Target, an LptE family protein: MILGVLAASLAACGYRLAGQSTKLPDPVRTIAIPVFANDTAEPDLELTVTRAVTEKFQHDGRLAVVPSAGADSVLTATITGYTLEPMAYDAENKATQYRVRLKVKIKFEDKVGQGVAIERAVNAQWDYKLGASITQAETARQDAIIEAARYLGDRLIGLLLEGF

Starting binder, a helical minibinder of 88 residues: SDEKKRELKAILEKLAELVKDEPALLVMVKQGYRMVERLNPGKPEHVSRVNTYFDILMQALVEWAENQPEPSLEVIALAEELVRVAAQ

Computed backbone of the complex, before any changes:
């Protein structure tokens, strides 16, 4: 009975389940996340990163992700760096593991409160191992970009909604 | 320079036609083309990233070309030219 009432409360709410409190002013309920600008040579990075960040905010649920028109807040960002660094080598000095690093400069603007803007540089990274072939290595690199972008989304949620 | 970028694009267009029936290679060639479009030669990070990518792409193209029933010398030559032009 108690578990059923609790489950019905969760199902019945328009509430966000994870992290029900934020450091944002009370009138901020929605966020717009326009496609990130991409200042790197890596193509399509802006689409991959924006999607991953948007999905993290949607999953978090404390702010509803909406189009820019009428949003209570806007997160704009520029991807300023993409690097790929060898991290481990085999006995023949061939790289066997790489690190993807993303550097992103964000600006968060509160449109309904005091007009507070937060500007911050945020880094995210993800390590991956090379596969048996060059084409498998490219797939692994693309997957690592997605994982780094997901980590970036977690970092942004922490920064904007939790204060760290 | 604009001239270098035009030359790289031309090589990549030829490669794309030659490997159009090889989906994995075609994806890599098209990725290289888009990287050249975004290349700012005044940014060392861009140049380094493109050069590293073209080394990887060349290795993939040469490996594929040499393992065909009739090895494609044209693909090998273009792949080597791509790296040479990028390094200029």
């Amino acid at each position: 009975m108690i578990l059923g009432v609790l489950a019905a409360s969760l199902a019945a709410c328009g509430y966000r389940l994870a992290g029900q409190s934020t450091k944002l002013p009370d009138p901020v309920r929605t966020i717009a996340i326009p496609v990130f600008a991409n200042d790197t040579a890596e193509p399509d990075l802006e689409l991959t990163v924006t999607r991953a960040v948007t999905e993290k905010f949607q999953h978090d649920g404390r702010l509803a992700v909406v189009p820019s028109a009428g949003a209570d807040s806007v997160l704009t960002a520029t991807i300023t760096g993409y690097t790929l660094e060898p991290m481990a080598y085999d006995a023949e000095n061939k790289a066997t593991q790489y690190r993807v690093r993303l550097k992103v400069k964000i600006k968060f603007e509160d449109k309904v409160g005091q007009g507070v803007a937060i500007e911050r540089a945020v880094n995210a990274q993800w390590d991956y191992k090379l596969g048996a072939s060059i084409t498998q290595a490219e797939t692994a690199r693309q997957d690592a970009i997605i994982e780094a972008a997901r980590y970036l989304g977690d970092r942004l949620i922490g920064l904007l909604l939790e204060g760290f | 320079s604009d001239e270098k970028k035009r030359e790289l694009k031309a090589i990549l267009e030829k490669l794309a036609e030659l490997v159009k029936d090889e989906p994995a290679l075609l994806v890599m060639v098209k990725q290289g083309y888009r990287m050249v479009e975004r290349l700012n030669p005044g940014k060392p990070e861009h140049v380094s990233r493109v050069n590293t990518y073209f080394d990887i792409l060349m290795q993939a193209l040469v490996e594929w070309a040499e393992n065909q029933p009739e090895p494609s010398l044209e693909v090998i030559a273009l792949a080597e030219e791509l790296v040479r032009v990028a390094a200029q």

The site took in a target loop from Asn38 to Asp44, rich in acidic side chains, a strand around Tyr82, and a patch around Ile134 leading into a helix. The binder faced it with helices 2 and 3. All structures and binding outcomes here were computed predictions, and none came from an experiment. Every mutation was made in the binder, and each round was compared with its parent, the best design up to that point.

Round 1 tried I56F and Q59F, and predicted binding was essentially unchanged, so the parent stayed. Both original helix 3 residues only grazed target Ile134. The variant could not be placed reliably on the target, leaving it unclear whether the aromatic rings found anything to rest on.

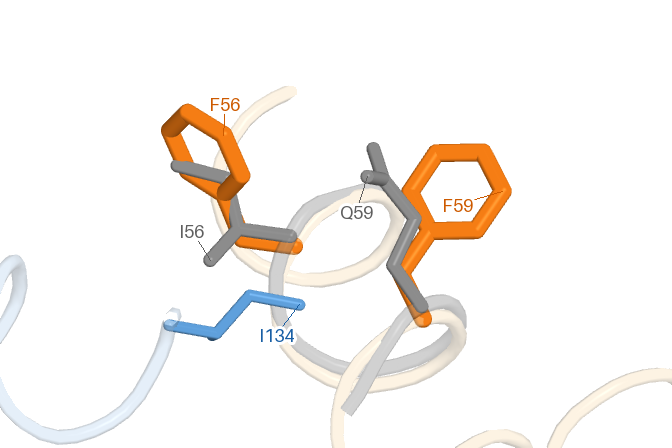
I56F and Q59F beside target Ile134, with old side chains in gray, new ones in orange and target residues in blue. These views use one predicted model apiece and draw its polar contacts as dashes; the description keeps to bonds found in a majority of the models.

Round 2 paired R38E with E63M, and predicted binding was weaker. Binder Arg38, on helix 2, had hydrogen-bonded to the backbone of target Asn38 and Thr40, whereas binder Glu63 on helix 3 hardly reached target Ile134. Glutamate cannot donate those bonds and may be repelled by the acidic loop, although the uncertain pose and second mutation left the cause open.

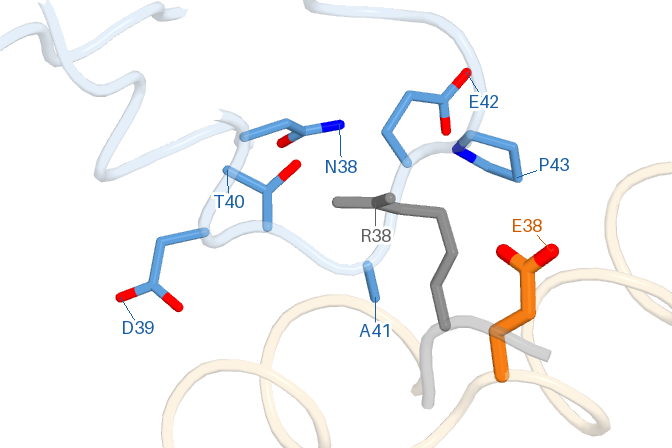
R38E against the target loop from Asn38 to Pro43.

In round 3, R38Q with E45L was expected to hurt. Glutamine is shorter than arginine and uncharged, and leucine cannot make the hydrogen bond that binder Glu45, on helix 3, had formed with the backbone of target Tyr82. Either could have mattered, and no trustworthy pose emerged.

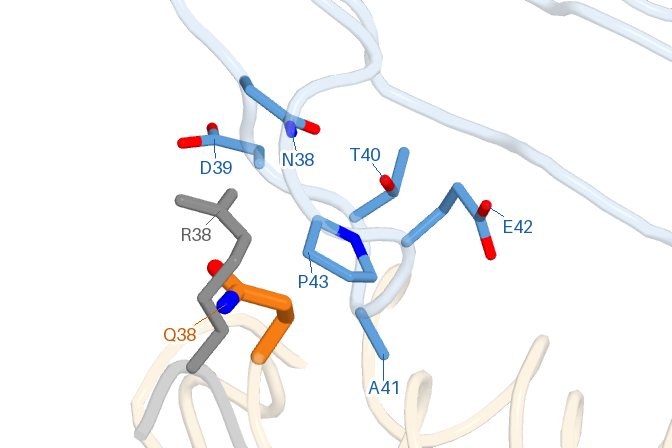
R38Q beside target residues Asn38 to Pro43.

Round 4 made H46K alone, with a negative predicted effect. Binder His46, on helix 3, had hydrogen-bonded to the backbone of target Asp39 and lain against target Thr40 and Ala41. Lysine's placement was uncertain, but the result suggested that fit mattered more here than a charge complementary to the loop.

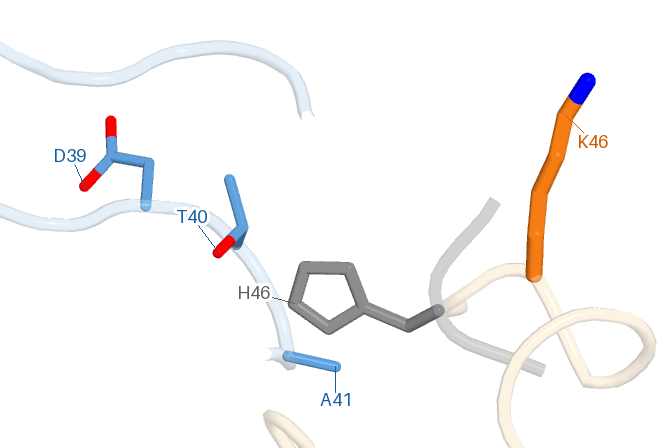
H46K overlaid on the parent's pose, with target Asp39, Thr40 and Ala41.

Round 5 combined A24D and Q31M, which were predicted to strengthen binding and were carried forward. On binder helix 2, Asp24 settled against target Thr135, which alanine had only brushed, and binder Met28 also gained contact there. Binder Met31 gave up glutamine's hydrogen bond to target Glu42 but stayed on target Pro43, whose nonpolar ring plausibly suited methionine. Neither mutation could be credited separately.

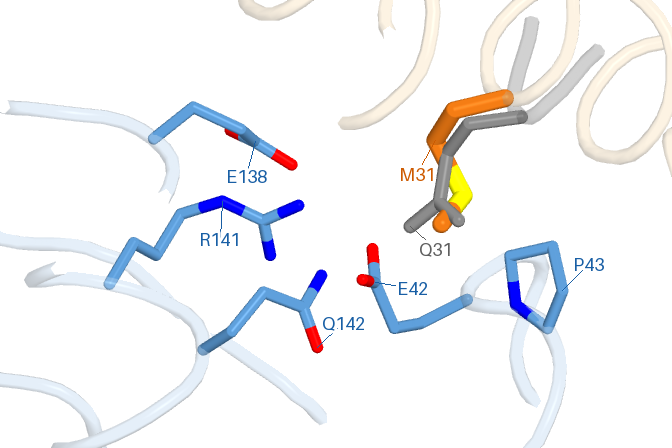
Q31M with target Glu42, Pro43, Glu138, Arg141 and Gln142.

Round 6 introduced D24P and R38Q, and predicted binding was much weaker. In the parent, binder Asp24 touched target Thr135, and binder Arg38 hydrogen-bonded to target Asn38 in addition to its backbone bonds. No reliable pose was found, but proline may have disturbed helix 2 while glutamine fell short of the loop.

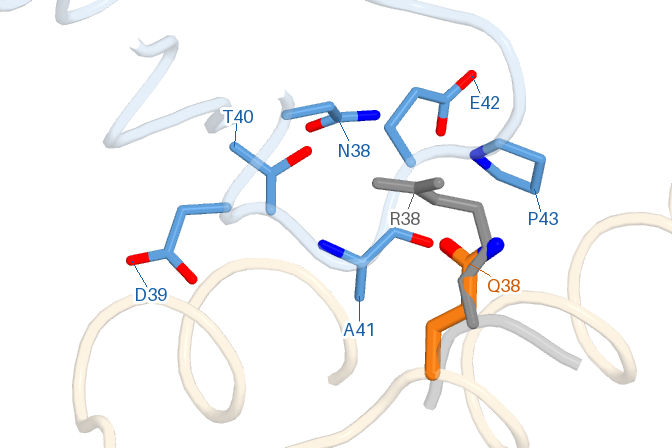
R38Q and the target segment spanning Asn38 to Pro43.

Round 7, R34I, was expected to give a far weaker binder. Binder Arg34, on helix 2, had lain across target Pro43 and formed a salt bridge with target Asp44. Isoleucine cannot pair with that charge, and its branched shape may have fitted poorly, though the new contacts could not be established.

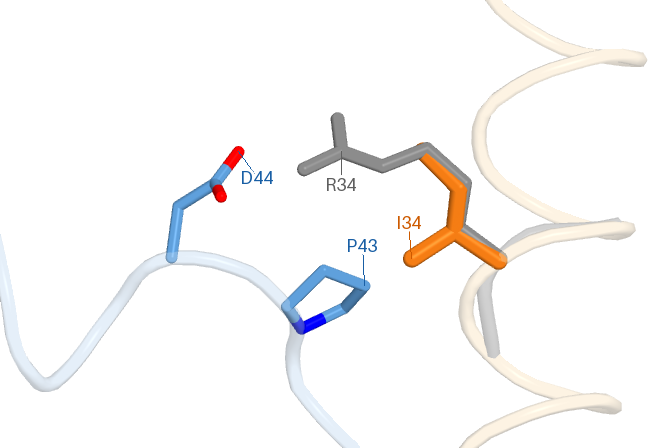
R34I superimposed on the parent's pose near target Pro43 and Asp44.

Round 8 brought H46Q and F54L, and the predicted effect was positive, making this the new parent. Binder Gln46 kept histidine's backbone hydrogen bond to target Asp39 and its packing against target Thr40 and Ala41. Binder position 54, also on helix 3, had no consistent target contact before or after. Elsewhere, binder Lys43 gained a salt bridge to target Asp39, while binder Arg49 lost one to target Glu42. These contacts did not clearly explain the gain.

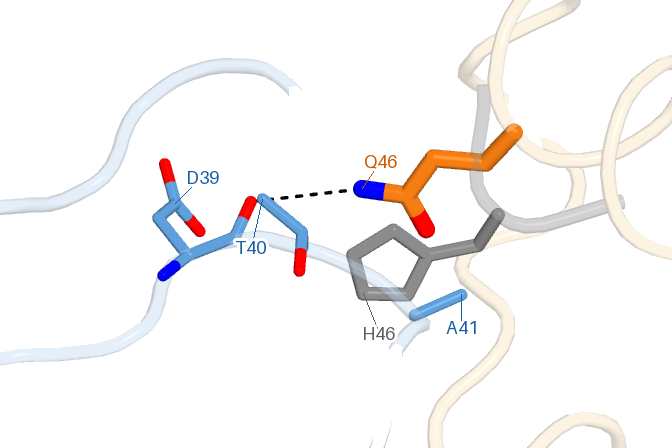
H46Q next to target Asp39, Thr40 and Ala41.

In round 9, Y53L and A60L were predicted to weaken binding sharply. On binder helix 3, Tyr53 had rested against target Glu138 and Arg141, and binder Ala60 against target Ile134. Losing the broad ring or crowding the alanine site could have been responsible, but the pose was too uncertain to tell.

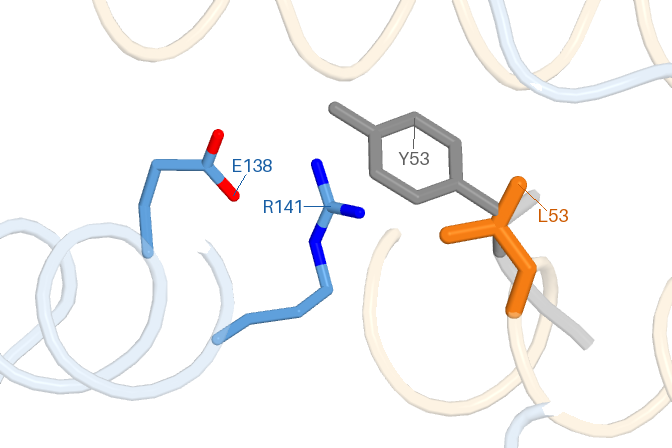
Y53L with target Glu138 and Arg141.

Round 10 tested R34P with L39I, and the predicted effect was strongly negative. Binder Leu39, in a loop, had scarcely met target Ala41. Proline at binder position 34 seemed the likelier cause, since it removed the partner of target Asp44 and tends to break helices, but there was no dependable pose to check.

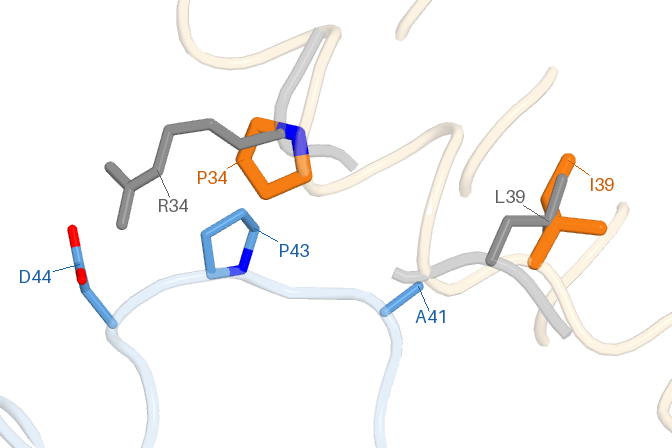
R34P and L39I laid onto the parent's pose, with target Ala41, Pro43 and Asp44.

Round 11 made A60K, and predicted binding weakened. Lysine still contacted target Ile134, as alanine had. Binder Asp24 and Leu25 even gained contact with that residue, and Asp24 added a hydrogen bond to target Thr135. The contacts did not account for the loss, though a charge beside a hydrophobic side chain may have been costly.

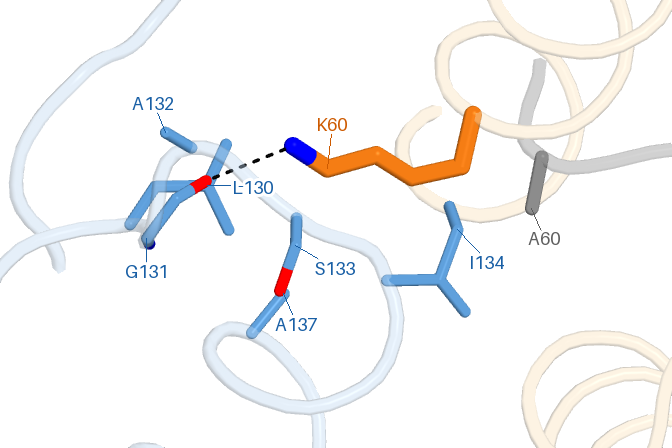
A60K near target Leu130 to Ile134 and Ala137.

Round 12 put R34A together with I56F and was expected to hurt binding. Binder Ala34 still touched target Pro43 but lost the salt bridge to target Asp44, while binder Phe56 spread over target Ile134, Ala137 and Glu138. Binder Arg49 regained its bridge to target Glu42, and binder Arg38 lost a hydrogen bond to target Asn38. The added packing apparently could not make up for removing Arg34.

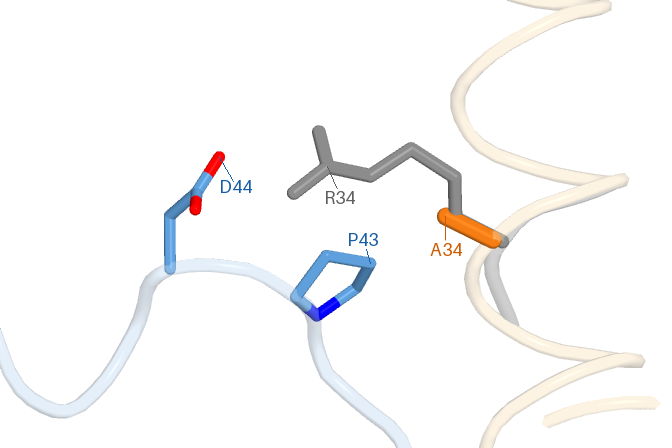
R34A beside target Pro43 and Asp44.

With R49M in round 13, predicted binding was much stronger, and the variant became the parent. Binder Arg49, on helix 3, had contacted target Tyr82 and Thr83 and hydrogen-bonded to the Tyr82 backbone. Methionine dropped that bond, kept the packing and also reached target Ala41. Binder Glu45 gained contact with target Thr83 and a salt bridge to target Lys103, and binder Thr52 met target Leu84, although binder Arg38 lost a hydrogen bond to target Asn38. A flexible nonpolar side chain probably suited this spot better than an arginine without a salt bridge.

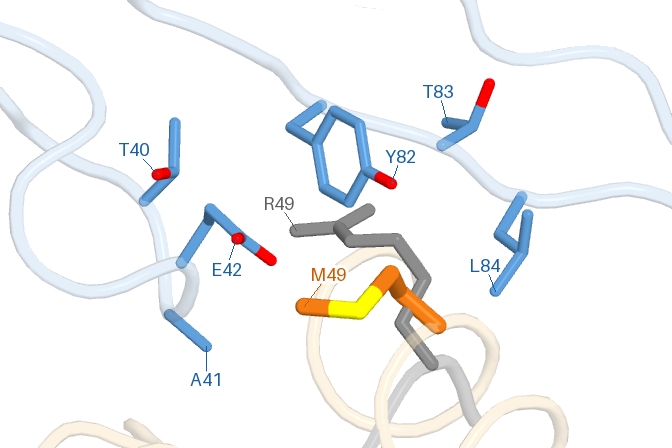
R49M among target Thr40 to Glu42 and Tyr82 to Leu84.

Round 14, A60G, had a neutral predicted effect and was not kept. Glycine largely lost alanine's contact with target Ile134, and binder Glu63 lost its own, but binder Met28 gained one, perhaps compensating.

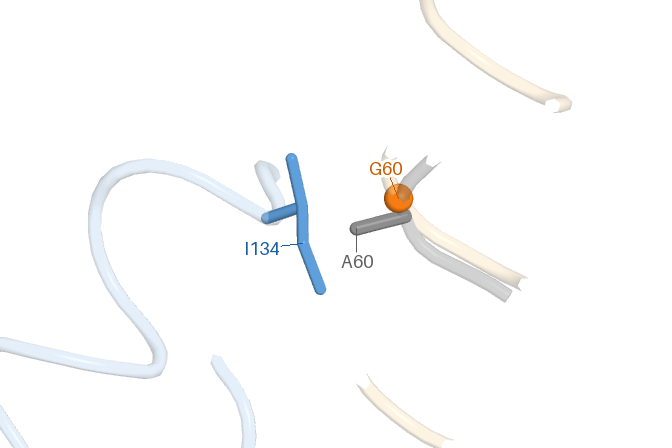
A60G next to target Ile134.

Round 15 combined M31P and Y53S, giving what was expected to be a much weaker binder. Binder Pro31 only skimmed target Pro43, where methionine had packed. Binder Tyr53 had covered target Leu84, Glu138 and Arg141 and hydrogen-bonded to Glu138, whereas serine retained just a faint touch on Leu84. Lost packing and helix strain could both have contributed.

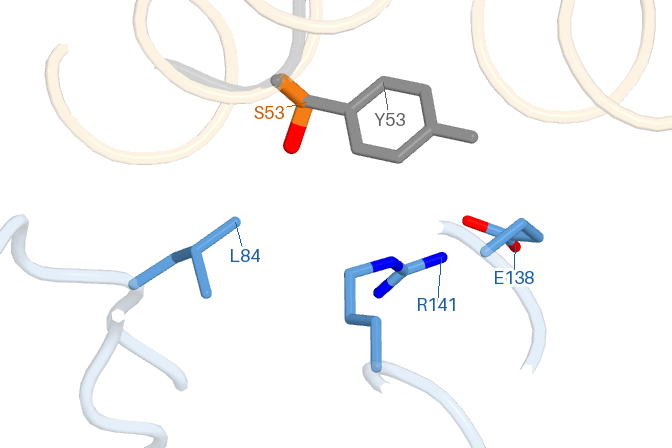
Y53S with target Leu84, Glu138 and Arg141.

Round 16 tried A60V, which left predicted binding about the same, so the parent was retained. Valine sat against target Ile134 just as alanine had, and its extra bulk brought no new partner.

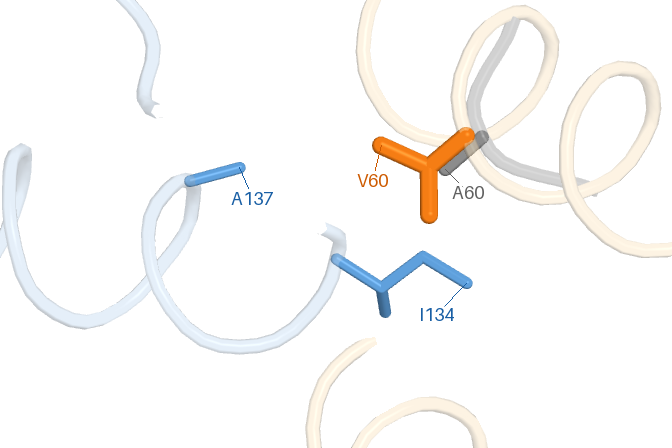
A60V beside target Ile134 and Ala137.

The best design overall came from round 13. It carried A24D, Q31M, H46Q, R49M and F54L, had a confidently modelled interface, and was predicted to bind much more strongly than the start.

Final binder: SDEKKRELKAILEKLAELVKDEPDLLVMVKMGYRMVERLNPGKPEQVSMVNTYLDILMQALVEWAENQPEPSLEVIALAEELVRVAAQ

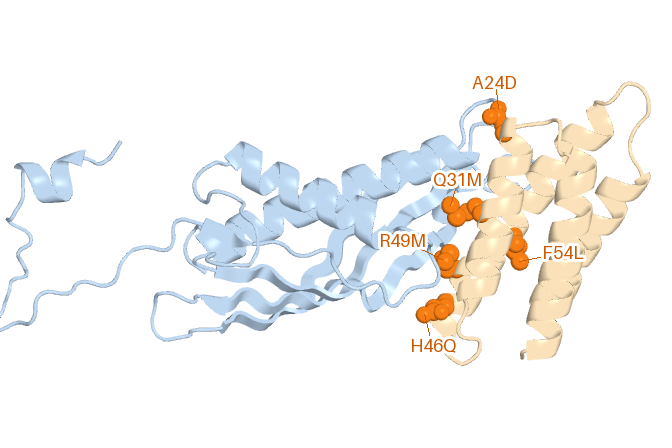
The final complex, with the target in pale blue, the binder in pale orange and side chains changed from the start as orange spheres.

Along the target's acidic loop, the predictions favored arginine at binder position 34 to pair with target Asp44, and another at position 38 to bond to the loop backbone, although the latter was only changed alongside other mutations. At binder position 46 they preferred glutamine or histidine, which bonded to the backbone of target Asp39, over lysine. The clearest single gain was methionine at binder position 49, between target Ala41 and Tyr82.

Paired mutations gave more tentative support to binder Met31 on target Pro43, binder Asp24 on target Thr135, and binder Tyr53 across target Leu84, Glu138 and Arg141. Beside target Ile134, binder position 60 accepted small uncharged residues: glycine, alanine or valine. The predictions argued against lysine there and against removing either loop-facing arginine, and every variant that put proline into helix 2 fared badly, though each also carried a second mutation.